# Side-chain swaps in a nanobody against human VPS28

An aspartate in a loop marks out a largely helical site on the N-terminal domain of human vacuolar protein sorting-associated protein 28 homolog (VPS28). Every structure and binding outcome described here was predicted, and none rests on an experimental measurement.

Target sequence: APGNKPELYEEVKLYKNAREREKYDNMAELFAVVKTMQALEKAYIKDCVSPSEYTAACSRLLVQYKAAFRQVQGSEISSIDEFCRKFRLDCPLAMERIKEDRPITIKD

Starting nanobody: AVQLQASGGGFVQPGGSLRLSCAASGFTVDIYYGGWFRQAPGKEREFVSYIFPSSGTTYYEDSVKGRFTISRDNSKNTVYLQMNSLRAEDTATYYCAARSYYSSSGGGSGFDYWGQGTQVTVSS

Structure prediction before any mutation:
């Protein structure tokens, strides 16, 4: 139907120059990392992954997050909270990990 | 030895309320209270609610969201679960869990201690 946003966004991405494509690819990576952190924390809270598996995965995701956010941060996006608002990303568990910058299993 | 005591269970009619408590004692390591789980006969243990140690942020299983409220009193080393609008499917033994931090000494696992359960029965 006219106005279906997924199709429109994909075609807009295809027509953009190389700089714009890289910008949206970076945003897509950040989005994916944050969603994965949310899912991992959920799995840990629900006792679906071992503490050691969770700790290793969360640590790796935090490293990935920092790299991804650095590539997105700029004049349009100044904070992760702003990114989440713009893309309607509701990941409060991931935000806790990002703020503390450590898996929940690790004490400061 | 670390001990967790869950209490507050009982028999209640549908629509009723109960407040569960989980008190901890005997600590010799860094421990934080994590969450509530429940297990009905013949079913696997399932997650109910969690409260994050530092921020106090709460998290709930979808089936209890809006009806149950988790809270914490750090001065008493106690976590509470306020259960409102109870339904027959909430009938279960409720367990609380406490975790030690994962440490370089290899001692912490993140889920070290489970309290003895308290029975909640919702029936007309």
């Amino acid at each position: 139907a006219p106005g279906n946003k997924p199709e429109l966004y994909e075609e807009v991405k295809l027509y953009k120059n190389a700089r714009e494509r890289e910008k949206y690819d970076n945003m897509a990576e950040l989005f994916a990392v944050v969603k994965t952190m949310q899912a991992l924390e959920k799995a840990y809270i629900k006792d679906c992954v071992s503490p050691s598996e969770y700790t290793a995965a969360c640590s790796r995701l935090l490293v990935q997050y920092k790299a991804a956010f650095r590539q997105v941060q700029g004049s349009e996006i100044s904070s992760i909270d702003e990114f989440c608002r713009k893309f309607r990303l509701d990941c409060p568990l991931a935000m806790e990990r990002i703020k503390e910058d450590r898996p929940i299993t690790i004490k400061d | 030895a670390v001990q967790l005591q869950a209490s507050g269970g009982g028999f209640v009619q549908p629509g009723g309320s109960l407040r569960l408590s989980c008190a901890a004692s005997g600590f010799t390591v860094d421990i934080y209270y994590g969450g509530w789980f429940r297990q009905a006969p013949g079913k696997e243990r399932e997650f109910v609610s969690y409260i994050f140690p530092s921020s106090g942020t709460t998290y709930y299983e979808d089936s209890v969201k809006g009806r149950f409220t988790i809270s914490r009193d750090n001065s008493k080393n106690t976590v509470y679960l306020q259960m409102n609008s109870l339904r027959a499917e909430d009938t279960a033994t409720y367990y609380c869990a406490a975790r030690s931090y994962y440490s370089s000494s290899g001692g912490g696992s993140g889920f070290d201690y489970w309290g003895q359960g308290t029975q909640v029965t919702v029936s007309s």

Numbering is sequential along each chain, not by an antibody scheme. That aspartate, target D47, initially formed a salt bridge with the binder's framework R45. Of the binder's three variable loops, CDR1 reached target K107, CDR2 covered target E41, I45, L93 and E96, and CDR3 met target Y44 and T105 to K107. Each step altered the parent sequence, the best design up to that point.

## F52Y and G107S

Swapping in F52Y and G107S raised predicted affinity, and both were carried forward. In CDR2, the tyrosine kept the phenylalanine's packing against target E41, L93 and I104, traded I45 for E96, and added a hydrogen bond to E41. CDR3 position 107 had no steady contact either way, although neither swap was tested alone.

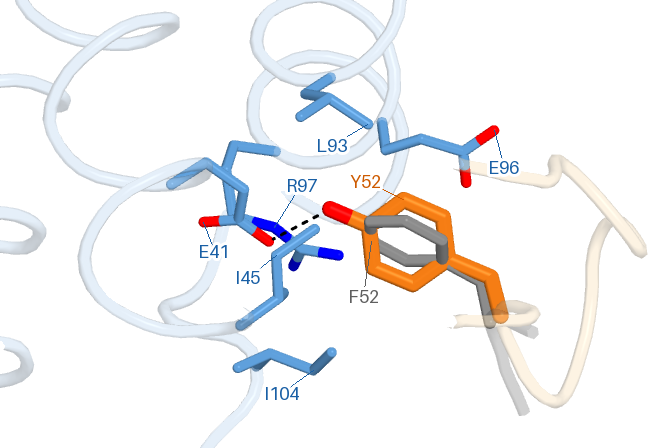
F52Y, with the old side chain gray, the new one orange, and target residues including E41, L93 and E96 blue. Dashes in these pictures mark polar contacts in a single prediction; a bond that most other predictions lack is treated as absent in the text.

## S54N and G110A

S54N with G110A left the ranking about level and was not kept. CDR2 position 54 only grazed target E100 before and after, while CDR3 position 110 lost a faint contact with target P51.

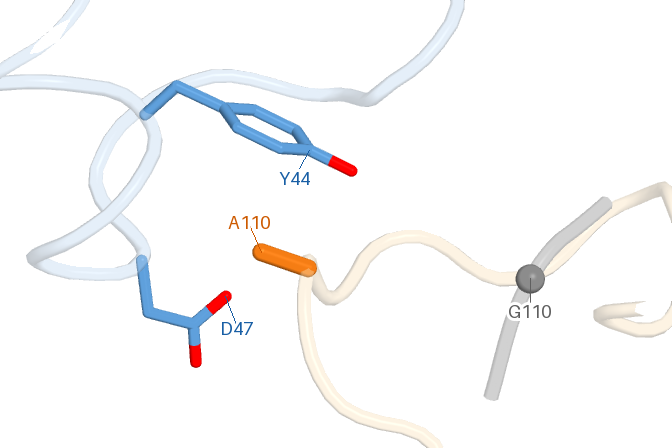
G110A near target Y44 and D47, with the old binder overlaid on the new pose.

## V29S and Y32S

The CDR1 pair V29S and Y32S ranked worse and was dropped. Position 29 lost its backbone hydrogen bond to target K107. The short S32 still lay against target I104 but lacked the tyrosine's hydrogen bond to target Y44. Either loss may have contributed.

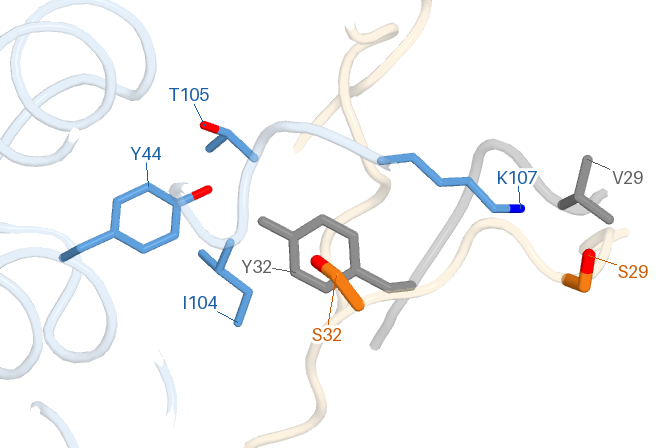
Y32S and V29S beside target Y44, I104 and K107.

## R99L and Y101D

Predicted affinity was far lower with R99L and Y101D in CDR3, so the parent sequence stood. Leucine preserved packing against target Y44 but could supply neither the arginine's hydrogen bond to it nor its salt bridge with target D47. D101 lost the aromatic contact with target K107 and, despite its opposite charge, formed no salt bridge there.

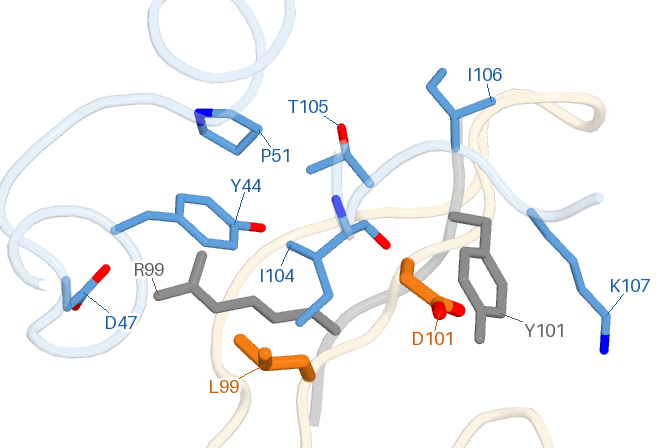
Y101D and R99L among target Y44, D47, T105 and K107.

## V29Y and Y32R

V29Y and Y32R made a poorer predicted binder and were discarded. Both CDR1 positions disengaged, giving up hydrogen bonds to target K107 and Y44 and packing against I104. The binder also shifted, suggesting that the added bulk or charge was poorly accommodated.

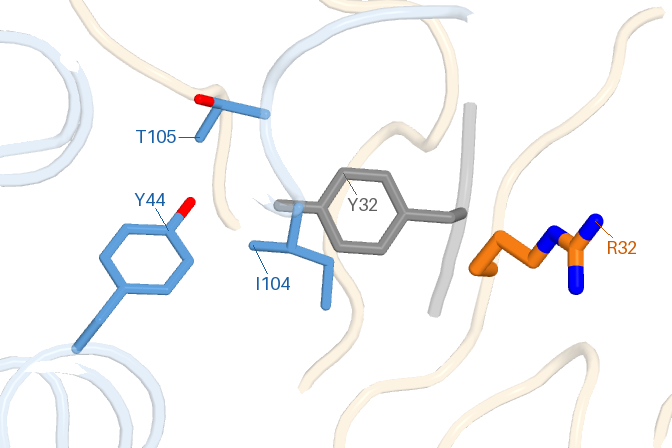
Y32R with target Y44, I104 and T105.

## S105L and G110A

With S105L and G110A the design ranked higher and became the parent sequence. In CDR3, where serine had made no lasting contact, L105 settled against target P51, S52, T55 and T105, and its backbone hydrogen-bonded to that of S52. Binder A110 packed against target Y44 and D47, with a backbone hydrogen bond to D47. G110A had brought no gain alongside S54N, so the leucine may have seated the loop where the alanine could engage.

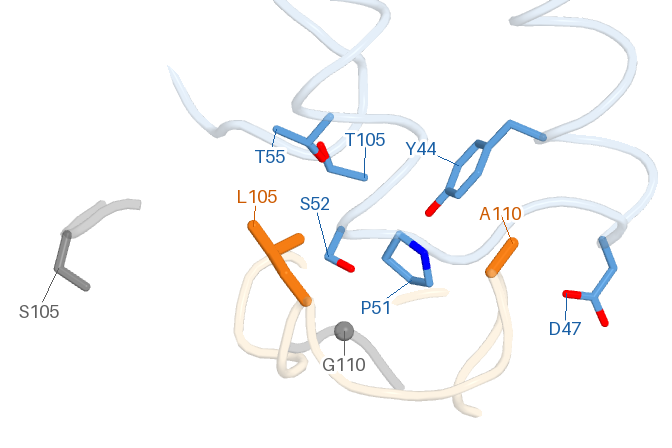
S105L and G110A near target Y44, D47, P51 and S52, with the old binder overlaid on the new pose.

## Y101S

Y101S made little difference to predicted affinity and was not adopted. The CDR3 tyrosine had rested against target I106 and K107, whereas serine merely brushed that stretch. The ring therefore appeared dispensable in this parent sequence.

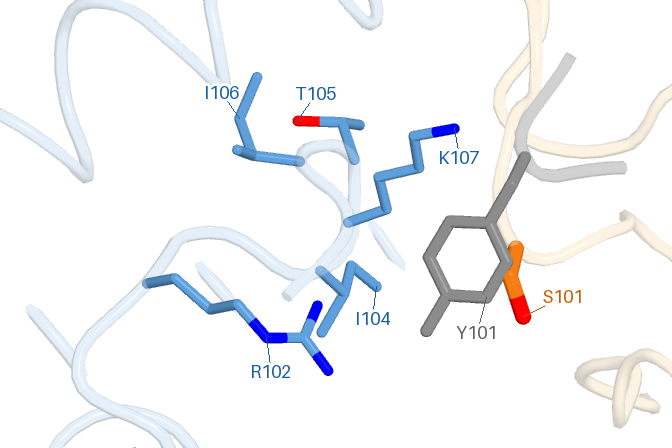
Y101S beside target I104, T105, I106 and K107.

## Y32L and R99F

Y32L and R99F ranked far worse and were rejected. In CDR1, Y32 had hydrogen-bonded to the backbone of target I104, and in CDR3, R99 had done so to target Y44. Neither hydrophobic replacement could donate such a bond, but the variant could not be placed reliably, leaving its contacts unknown.

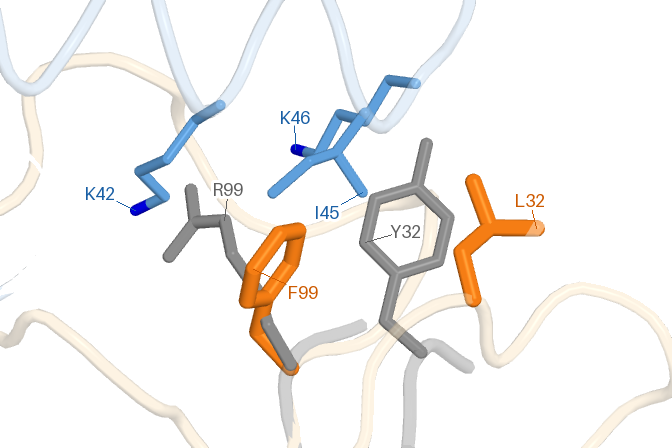
R99F and Y32L with target K42, I45 and K46, the old binder overlaid on the new pose.

## L105S and A110P

L105S with A110P was expected to reduce affinity slightly and was set aside. Serine surrendered the leucine's hold around target P51 and S52. Proline, which has no backbone amide hydrogen, lost the bond to target D47 and lay against P51 instead. The binder shifted, and new CDR1 hydrogen bonds to target K107 and Y44 may have softened the loss.

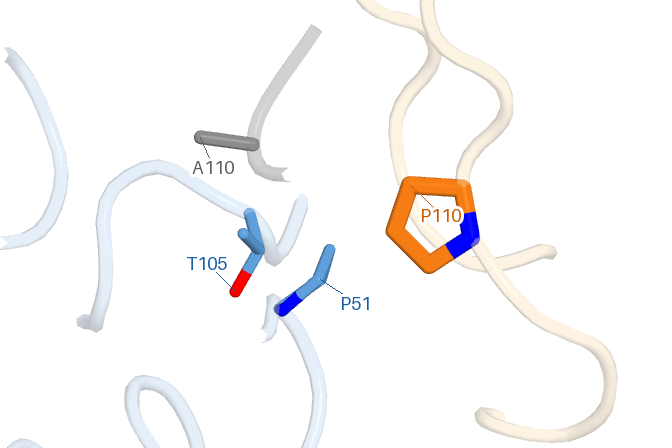
A110P near target P51 and T105, with the old binder overlaid on the new pose.

## S109L

The swap S109L ranked about the same as the parent sequence, which was retained. The CDR3 serine's hydrogen bond to target D47 disappeared, and leucine found no steady partner. Either that bond mattered little or new CDR1 contacts offset it.

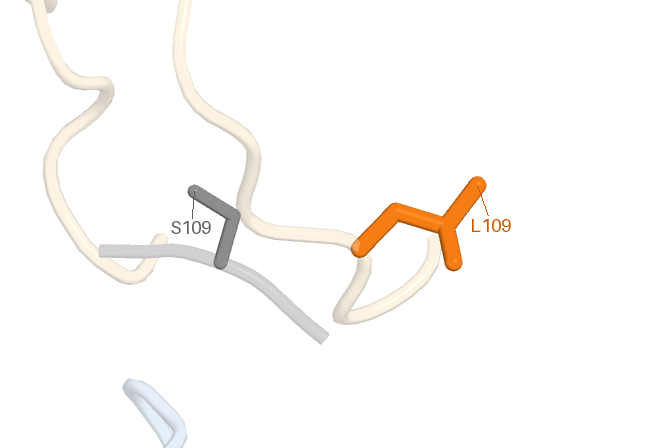
S109L, with the old binder overlaid on the new pose and no target residue close enough to draw.

## Y52F and A110G

Reverting through Y52F and A110G gave a far poorer predicted binder, which was dropped. Lacking the hydroxyl, F52 lost contact with target E41, while G110 only skimmed target Y44 and D47. Binder L105 also lost much of its grip, perhaps because glycine loosened CDR3. The cost could not be divided between the swaps.

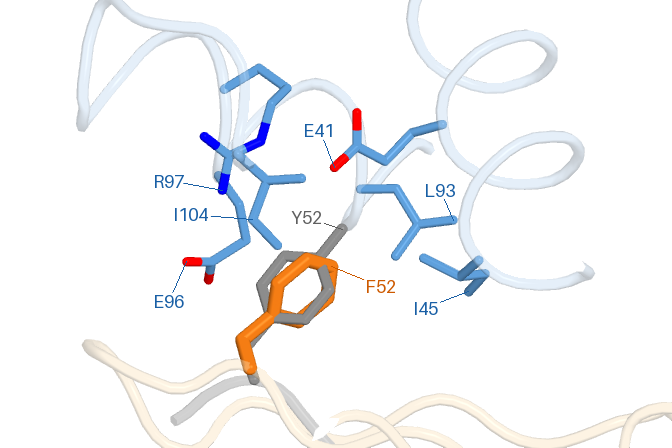
Y52F among target E41, L93, E96 and I104.

## S55Y and T57H

S55Y and T57H lowered predicted affinity sharply and were not kept. The small CDR2 residues had each hydrogen-bonded to target E96. Their replacements still did, Y55 through its backbone, and Y55 added packing against target K99 and E100. Elsewhere, binder F37, Y59 and R99 lost interactions with target D47, I45 and Y44, respectively, suggesting that the larger rings disturbed the wider fit.

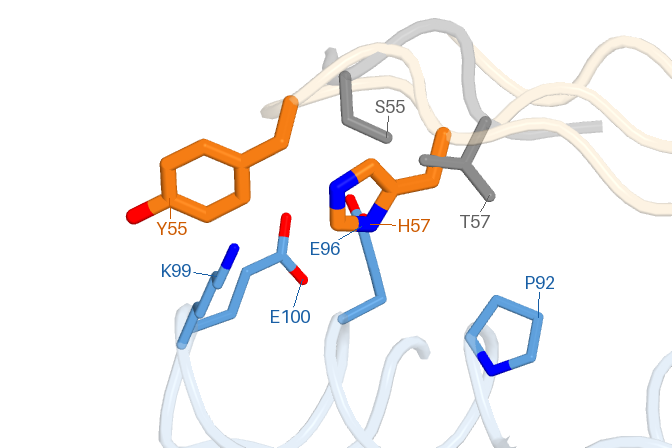
S55Y and T57H beside target P92, E96, K99 and E100.

## D30W

D30W left predicted affinity essentially unchanged, and the aspartate stayed. Its CDR1 salt bridge with target K107 vanished, and tryptophan made no stable contact. New hydrogen bonds from binder Y32 and Y33 to target R102 and Y44 may have compensated.

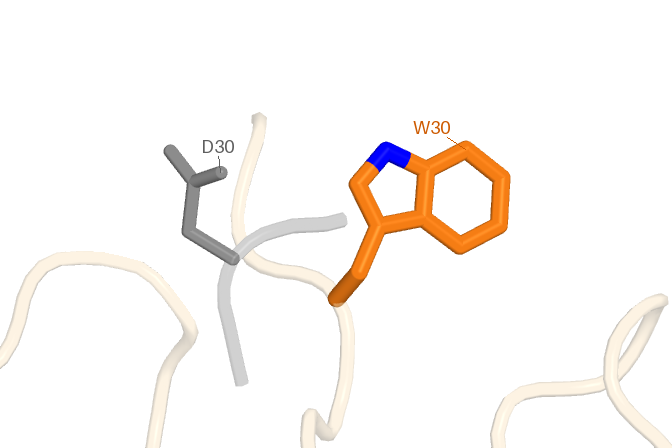
D30W, with the old binder overlaid on the new pose and no target residue within drawing range.

## Y32S and G34A

Y32S and G34A in CDR1 ranked level with the parent sequence and went no further. Serine lost the tyrosine's hydrogen bond and packing at target I104, and position 34 remained out of steady contact. Neighbouring binder Y33 engaged target Y44 and I104, possibly standing in for the missing ring.

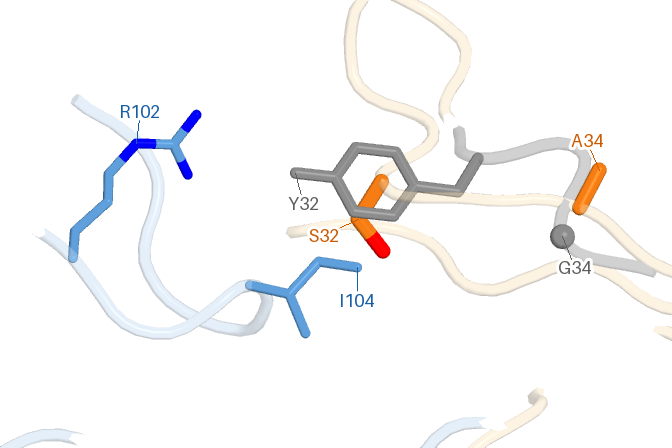
Y32S and G34A near target R102 and I104.

## Y52N and Y101Q

A comparable predicted binder resulted from Y52N and Y101Q, so the parent sequence remained. N52 exchanged the ring's packing and its hydrogen bond to target E41 for a bond to target E96, while Q101 hydrogen-bonded to target K107. A donor to either glutamate may thus have sufficed at position 52, though the second swap could have masked a loss.

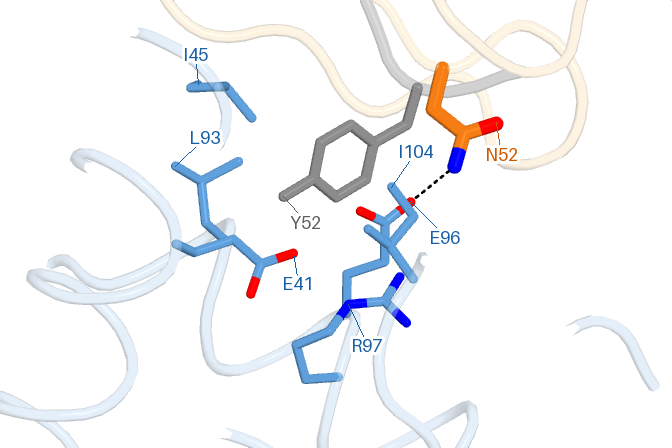
Y52N among target E41, L93, E96 and I104.

## F111Y

F111Y was expected to enhance affinity and entered the parent sequence. The CDR3 ring still lay against target D47, but now also packed against target I45 and hydrogen-bonded to its backbone. Only a hydroxyl had been added, so the gain plausibly came from pairing it with an available backbone group.

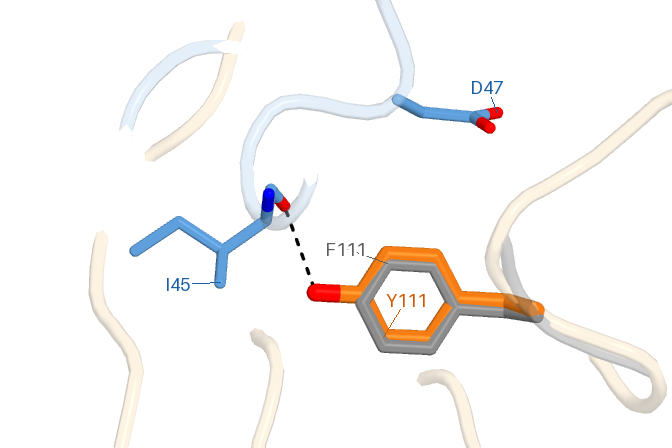
F111Y beside target I45 and D47.

## S54R

S54R ranked far lower and was discarded. The CDR2 serine had scarcely reached target E100, and with arginine no dependable binding arrangement emerged. Since asparagine had been tolerated, length or charge may have been responsible, but the contacts did not explain the result.

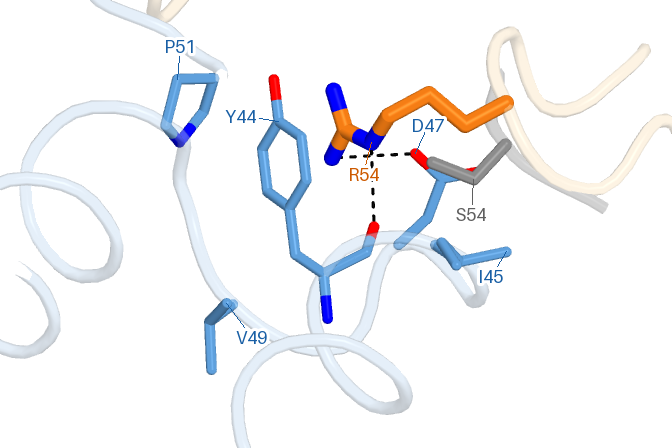
S54R with target Y44, I45, D47 and P51, the old binder overlaid on the new pose.

## D30Y and Y50A

Together, D30Y and Y50A gave much lower predicted affinity and were rejected. CDR1 position 30 had no steady contact before or after. In CDR2, A50 still touched target I45, but binder Y52 and Y59 lost packing against target E41 and I45, respectively. The Y50 ring may have braced these neighbours, although its swap was not isolated.

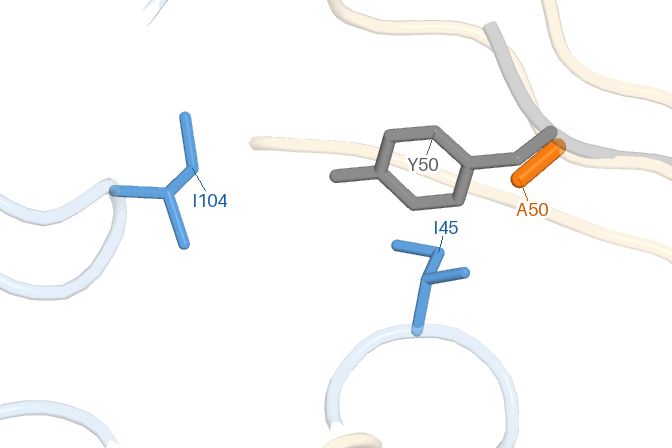
Y50A near target I45 and I104.

## The design with F52Y, S105L, G107S, G110A and F111Y

The best design overall carried these five swaps, ranked far better than the start and had a confidently predicted interface.

Final sequence: AVQLQASGGGFVQPGGSLRLSCAASGFTVDIYYGGWFRQAPGKEREFVSYIYPSSGTTYYEDSVKGRFTISRDNSKNTVYLQMNSLRAEDTATYYCAARSYYSSLGSGSAYDYWGQGTQVTVSS

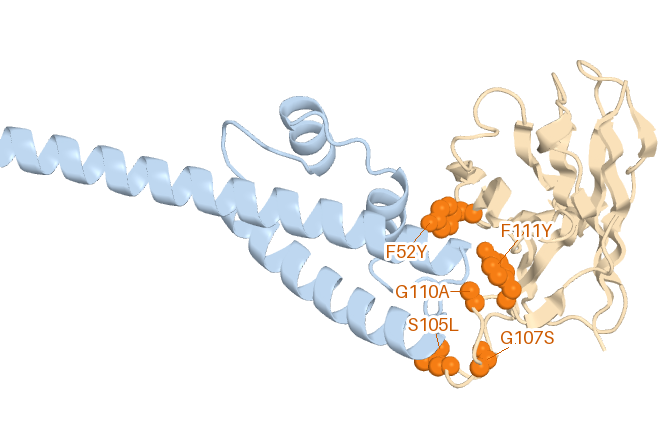
The final complex, with the target pale blue, the binder pale orange and side chains that differ from the start as orange spheres.

## What VPS28 wants from a binder

The predictions favored enclosing target Y44 to D47. The binder's framework supplied aromatic packing through F37 and F47, and salt bridges from R45 to target D47 and from E61 to target K46, though none of these was varied. In CDR3, the preferred combination was a hydrophobic leucine at 105 beside target P51, a small alanine at 110 against D47, and a tyrosine at 111 reaching the I45 backbone. Binder R99 offered a hydrogen bond to target Y44, and both paired swaps that made it hydrophobic ranked far worse.

In CDR2, the predictions favored an aromatic residue at 50, a hydrogen-bond donor such as tyrosine at 52, and small hydroxyl side chains at 55 and 57 facing target E96. They disfavored arginine at binder position 54, bulky rings at 55 and 57 together, and replacing V29 and Y32 together, while positions 30, 101 and 109 tolerated the single swaps tried. Many of these preferences rested on paired swaps, and among the gains only F111Y was isolated.